# Side-chain replacements in a minibinder against a bacterial four helix bundle protein

The target was a bacterial four helix bundle protein.

Target sequence: MDHKTLTTWTTAMELTRSIYSITQTFPKQEQYGITRQARRAAVYVPSNIAEGCARKSDKELSHFIHIALGSLAELETLILISYDLGYIEQTTPTELKITRLRKLLLGLRK

Starting binder sequence: SRRSRRARERLPPHKRRIFEEAIAAGLHPDAVEAAFAALEMLVDDGLEPELTDYELRDLFADLRRRSRR

Computed backbone of the complex, before any changes:
Amino acid sequence: MDHKTLTTWTTAMELTRSIYSITQTFPKQEQYGITRQARRAAVYVPSNIAEGCARKSDKELSHFIHIALGSLAELETLILISYDLGYIEQTTPTELKITRLRKLLLGLRK
Amino acid sequence: SRRSRRARERLPPHKRRIFEEAIAAGLHPDAVEAAFAALEMLVDDGLEPELTDYELRDLFADLRRRSRR
Repeated sequence: MDHKTLTTWTTAMELTRSIYSITQTFPKQEQYGITRQARRAAVYVPSNIAEGCARKSDKELSHFIHIALGSLAELETLILISYDLGYIEQTTPTELKITRLRKLLLGLRK
Repeated sequence: SRRSRRARERLPPHKRRIFEEAIAAGLHPDAVEAAFAALEMLVDDGLEPELTDYELRDLFADLRRRSRR
């Protein structure tokens, strides 16, 4: 299956764009901390979706979707920490994207 | 589904080397390509990712560790 045509993959790419945009204003001291970790977690979601879609078995697809869900959970935690530290003013737009993507990933895993 | 393209052969020389290193270290080509596609999208959107070559190599090393779990 071509992952580039999946709503799940394109939603993951949109989330990645949002995370890079949000983290542009984070303090420089976070360059290798929260900023780096959030950006990596966001990029890993579409990467693991792409690999899962390229694999030959449902078991392998489920494995990489599970890894993607782990990266998404990490990202959600980092966004909540960022809000608590005052780096972002609200979480709702990002949390809505994360919630939608989690549902889409769970749908692929079955 | 579309077959893999050879677009990765058109990457700037230093990015192509990092791409090839990541695959040689055990990452699936489609995972590496998706990561590069995300980074290229961000450059095209003007979001200016702050990744040095070292940071990009470390990103792929971390992705590989997560994939092997």

All structures and binding outcomes described here were computed, not measured in experiments.

## 1. Tyr54Ala

The binder replacement Tyr54Ala was predicted to be neutral. Neither tyrosine nor alanine at this helix 4 position made a stable contact with the target, which probably explained the tolerance. Binder Ala31 lost its packing against target Glu51 at no evident cost. The starting design remained the parent sequence, the best design so far and the basis for the next round.

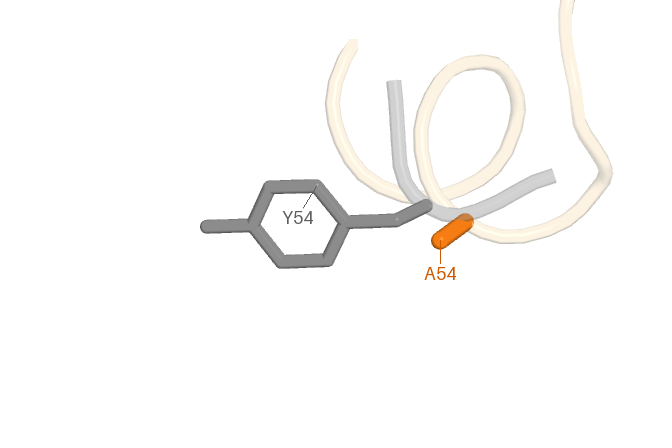
Binder Tyr54Ala, with the old side chain gray and the new one orange; target residues, blue in close-ups, are too distant to appear here. Each close-up shows one of several predicted models, with close polar atoms joined by dashes; the discussion ignores those that don't recur across predictions.

## 2. Arg5Ser and Leu39Ala

Together, Arg5Ser and Leu39Ala gave a far poorer predicted binder and were discarded. In the parent sequence, Arg5 in helix 1 had no lasting target contact, and Leu39 in helix 3 only grazed target Tyr20. The variant could not be placed reliably on the target. Such sparse contacts did not explain the decline, and neither replacement could be singled out.

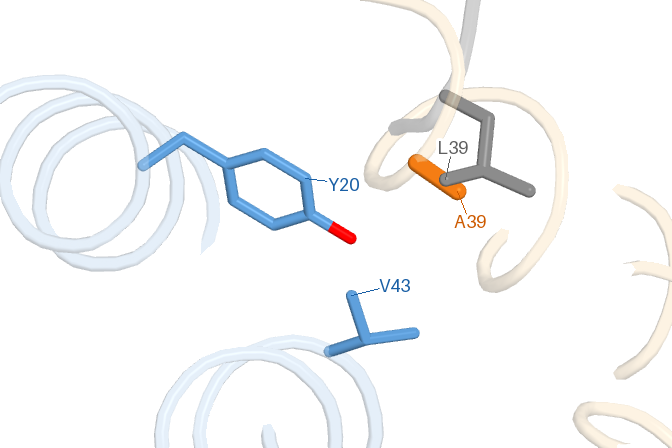
Binder Leu39Ala beside target Tyr20 and Val43.

## 3. Arg2Lys and Ala34His

The variant carrying Arg2Lys and Ala34His ranked far lower than the parent sequence and was dropped. Binder Arg2 in helix 1 had no steady partner, whereas Ala34 in helix 3 lay lightly against target Trp9, Pro46, Ser47 and Ala50. No dependable binding geometry emerged for the variant. A histidine ring may have been too bulky for that enclosed site, although its effect was not isolated.

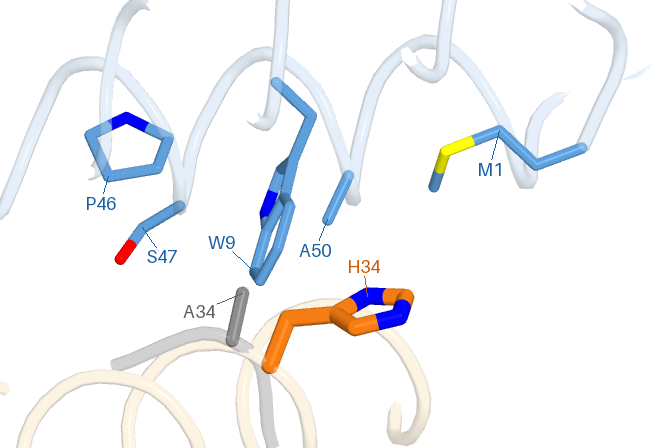
Binder Ala34His among target Met1, Trp9, Pro46, Ser47 and Ala50.

## 4. Ala31Leu

Ala31Leu was predicted to be strongly deleterious and was not kept. Binder Ala31 in helix 3 had packed against target Glu51 and hydrogen-bonded through its backbone to target Ser47. With leucine, the binder's position on the target became uncertain. A backbone hydrogen bond requires a close approach, which the larger side chain plausibly prevented.

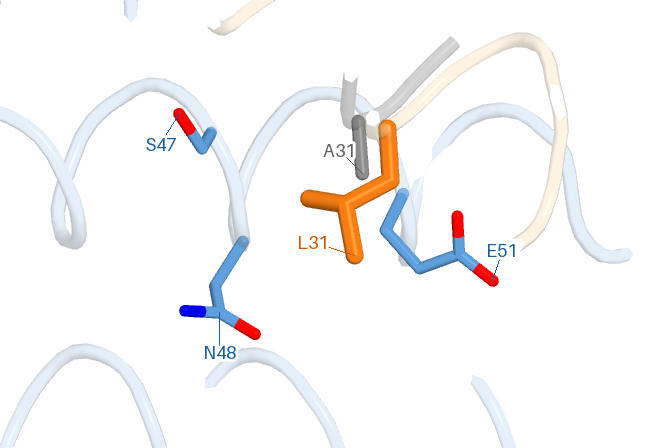
Binder Ala31Leu with target Ser47, Asn48 and Glu51.

## 5. Leu59Phe

With Leu59Phe, the design ranked far lower, so leucine was retained. Binder Leu59 in helix 4 rested against target Arg40 and Tyr44, with a backbone hydrogen bond to the latter. Phenylalanine preserved these contacts and also reached target Val43, while binder His28 and Gly46 gained contacts with target Ala54 and Gln24, respectively. However, the backbones of binder Ala31 and Ala35 lost their hydrogen bonds to target Ser47, suggesting that the aromatic ring disturbed the seating of helix 3.

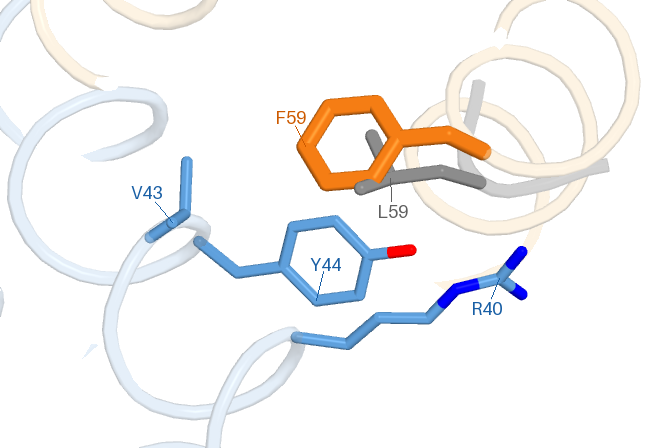
Binder Leu59Phe next to target Arg40, Val43 and Tyr44.

## 6. Ala34Ser

Ala34Ser produced a better predicted binder, which became the parent sequence. Where alanine had made only glancing contacts, binder Ser34 hydrogen-bonded to target Trp9 and to the backbone of target Pro46 and Ser47, and it packed against Ser47. A small hydroxyl group apparently reached these polar partners without crowding them. Elsewhere, binder Arg3 gained a salt bridge with target Asp2, and binder Ala31 lost its packing against target Glu51.

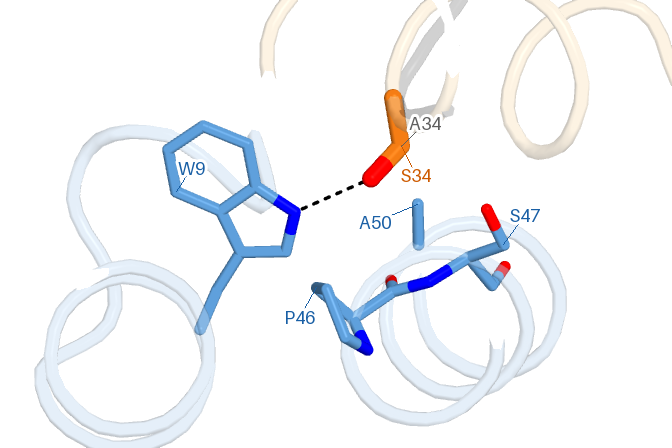
Binder Ala34Ser among target Trp9, Pro46, Ser47 and Ala50.

## 7. Ser67Gln

Ser67Gln was predicted to be beneficial and was carried forward with Ala34Ser. Binder Ser67 in helix 4 had only brushed target Asn48, His63 and Ile67. Glutamine hydrogen-bonded to target Asn48 and Glu51 and lay against target Phe64 and Ile67, so its greater length probably bridged a gap that serine could not. Binder His28 and Ala31 also gained contacts with target Glu51, while binder Ser34 and Ala35 lost their hydrogen bonds to target Ser47.

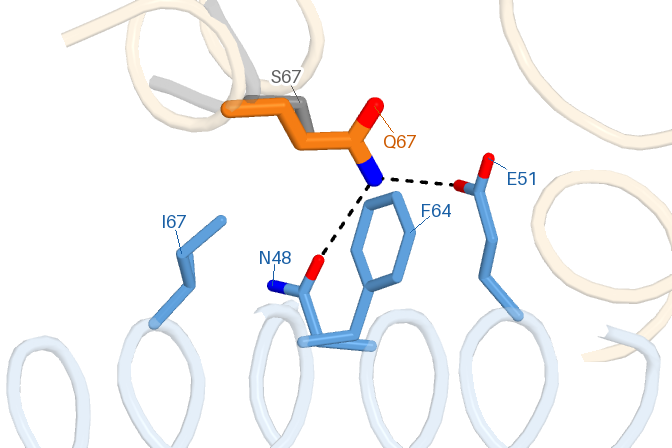
Binder Ser67Gln with target Asn48, Glu51, Phe64 and Ile67.

## 8. Arg3Gln and Ala38Glu

Combining Arg3Gln with Ala38Glu gave a much poorer predicted binder, and neither was adopted. In binder helix 1, Arg3 had formed a salt bridge with target Asp2, whereas glutamine only skimmed target Asp2 and Lys4. In helix 3, Ala38 had packed against target Met13, and glutamate extended to target Val43 and Pro46 as well. Burying a charge among nonpolar residues was a plausible cost, but it could not be separated from the loss of the salt bridge.

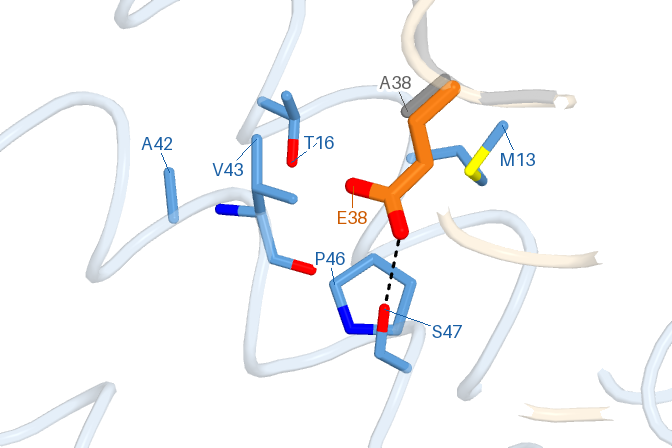
Binder Ala38Glu with nearby target residues, including Met13, Val43 and Pro46.

## 9. Tyr54Ala

Tested again on the updated parent sequence, Tyr54Ala ranked about the same and was not retained. Binder position 54 still had no persistent target contact with either side chain. Binder Leu47 gained a backbone hydrogen bond to target Gln24, and binder Glu48 settled against target Tyr20, without a clear benefit.

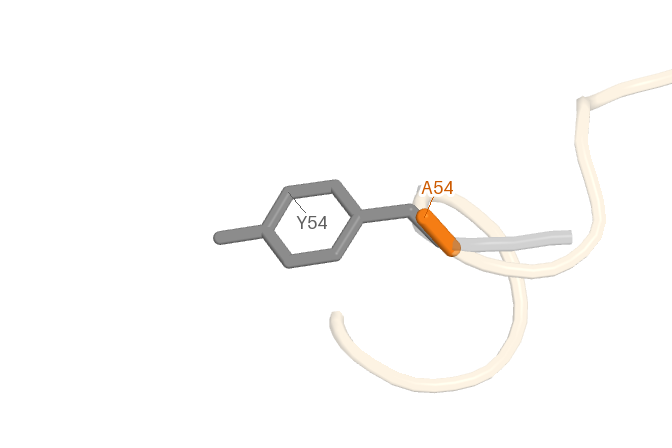
Binder Tyr54Ala, with no target residue near enough to be drawn.

## 10. Arg2Ala

Arg2Ala was predicted to be neutral, and the parent sequence stood. Neither residue engaged the target steadily from helix 1. Binder Ser34 regained packing against target Ser47, while binder His28 lost its backbone hydrogen bond to target Glu51. The tolerance of alanine here suggested that Ala34His, rather than the conservative Arg2Lys, had caused the decline in round 3.

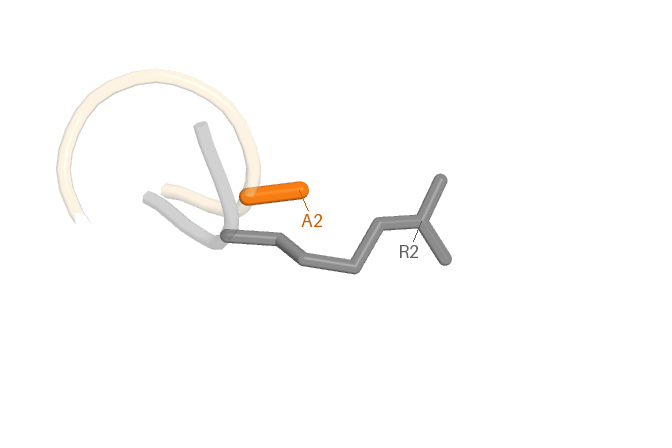
Binder Arg2Ala, with no target residue within drawing range.

## 11. Leu27Ile

Leu27Ile made neither a better nor a poorer predicted binder and was set aside in this round. Both isomers made only marginal contact with target Glu51 from a binder loop. The adjacent His28 gained packing against target Arg55, while binder Asp30, Ala31 and Gln67 lost packing against target Ala50, Ser47 and Ile67, respectively. These shifts may have offset one another.

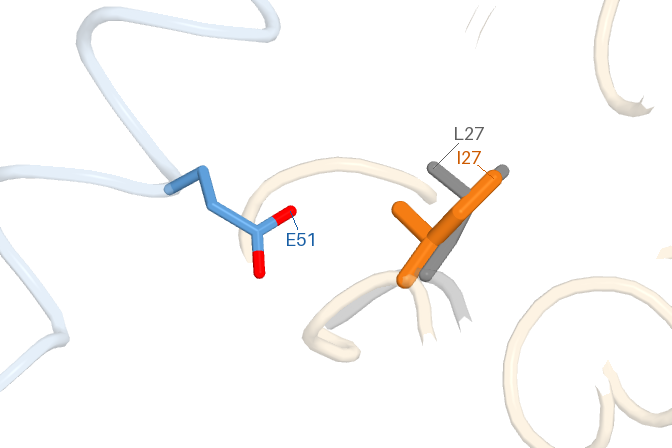
Binder Leu27Ile near target Glu51.

## 12. Asp53Pro

The Asp53Pro variant ranked about level with the parent sequence and did not replace it. Neither residue held a target contact. Proline often disrupts helices, but this position lay near the start of binder helix 4, where it is generally easier to accommodate. Binder Leu47 and Glu48 gained the same contacts as in round 9, and binder Leu59 lost its packing against target Arg40.

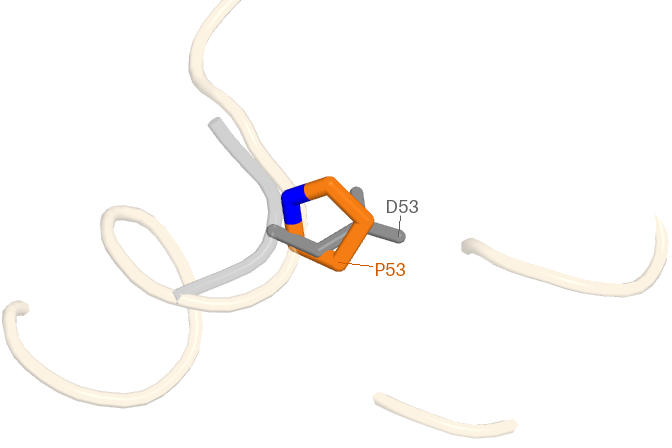
Binder Asp53Pro, with no target residue close enough to show.

## 13. Leu27Ile and Glu33Ala

Paired with Glu33Ala, Leu27Ile gave a design that ranked higher, and both replacements entered the parent sequence. Binder Ile27 again only grazed target Glu51, and alanine at position 33 in helix 3 removed a salt bridge with target Lys4. Binder Ala35 recovered its backbone hydrogen bond to target Ser47. Binder His28 and Glu48 gained packing against target Arg55 and Tyr20, respectively, while binder Asp30 and Gln67 lost some of theirs.

Because Leu27Ile alone had been predicted to be neutral, the gain appeared to require Glu33Ala, either by itself or in combination. Releasing the salt bridge may have let helix 3 settle more favorably.

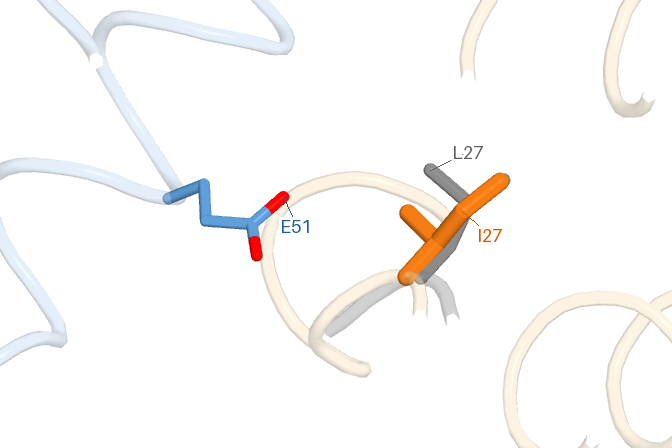
Binder Leu27Ile beside target Glu51.

## 14. Arg3Trp

Arg3Trp was predicted to be neutral and was not carried forward. In the current parent sequence, Arg3 no longer had a stable target partner. Tryptophan packed against target Trp9, but this added aromatic contact from helix 1 seemed to contribute little.

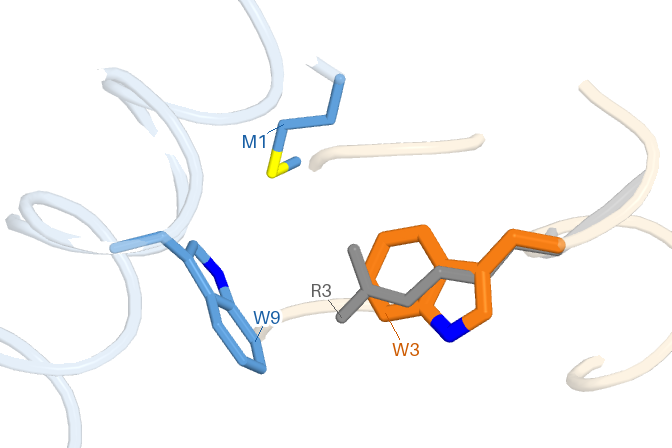
Binder Arg3Trp with target Met1 and Trp9.

## 15. Ser34Asn

Ser34Asn ranked far lower, and serine stayed. Binder Ser34 had hydrogen-bonded to target Trp9 and the backbone of target Pro46. Asparagine instead pressed against target Trp9, Pro46, Ser47 and Ala50 and hydrogen-bonded to the side chain and backbone of Ser47. Binder Ala31 and Ala35 lost their backbone hydrogen bonds to that serine. The larger amide probably made its own contacts at the expense of the close fit of helix 3.

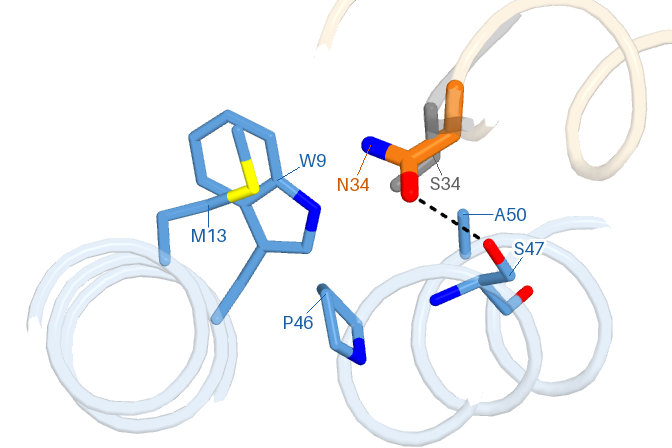
Binder Ser34Asn among target Trp9, Met13, Pro46, Ser47 and Ala50.

## 16. Glu20Asp

Glu20Asp was predicted to be neutral, leaving the parent sequence unchanged. The replacement shortened a side chain in binder helix 2 while preserving its charge, and neither residue made sustained contact with the target.

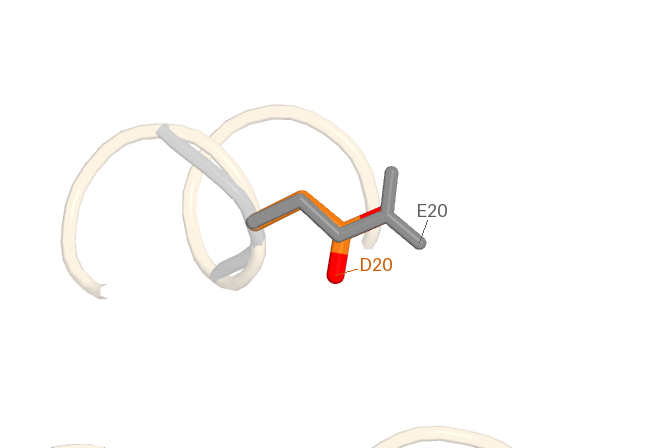
Binder Glu20Asp, with no target residue near enough to appear.

## Final design and predicted preferences of the target

The best design came from round 13 and carried Leu27Ile, Glu33Ala, Ala34Ser and Ser67Gln. It ranked far higher than the starting design, and its interface was predicted with confidence.

Final binder sequence: SRRSRRARERLPPHKRRIFEEAIAAGIHPDAVASAFAALEMLVDDGLEPELTDYELRDLFADLRRRQRR

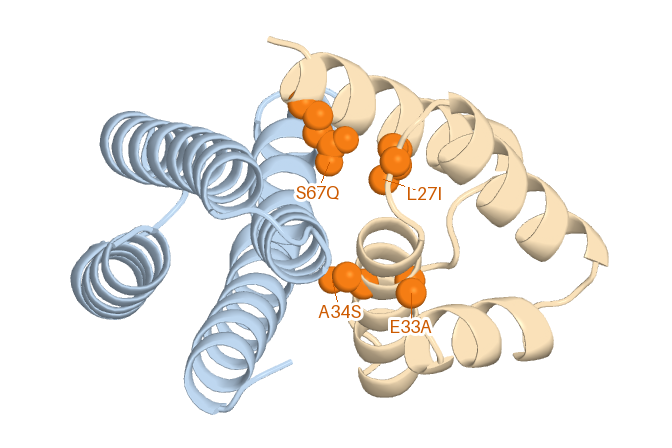
The final complex, with the target pale blue, the binder pale orange and side chains that differ from the start shown as orange spheres.

Binder helices 3 and 4 and their adjoining loops carried the modelled interface. Nonpolar binder residues Ala38, Met41 and Leu42 covered target Met13, Arg17 and Tyr20, while binder Leu59 and Leu63 met target Tyr44. Binder His28 lay against target Glu51, Ala54 and Arg55. Complementary charges paired binder Asp45 with target Arg17, binder Glu48 with target Arg39, binder Asp58 and Asp62 with target Arg40, and binder Arg66 with target Glu74. Most of these positions were not varied, so their roles rested on the modelled contacts alone.

The predictions favored small residues where helix 3 approached target Ser47: alanine at binder position 31 and a hydrogen-bonding serine at 34. They also favored a longer polar side chain, glutamine, at 67, leucine over phenylalanine at 59, and alanine at 33 alongside isoleucine at 27. Single replacements at binder positions 2, 3, 20, 53 and 54 made little difference. Glutamate at 38 and alanine at 39 were disfavored, although each was tested only with another replacement. Above all, the predictions argued against bulkier side chains at binder positions 31, 34 and 59, even where these added contacts of their own.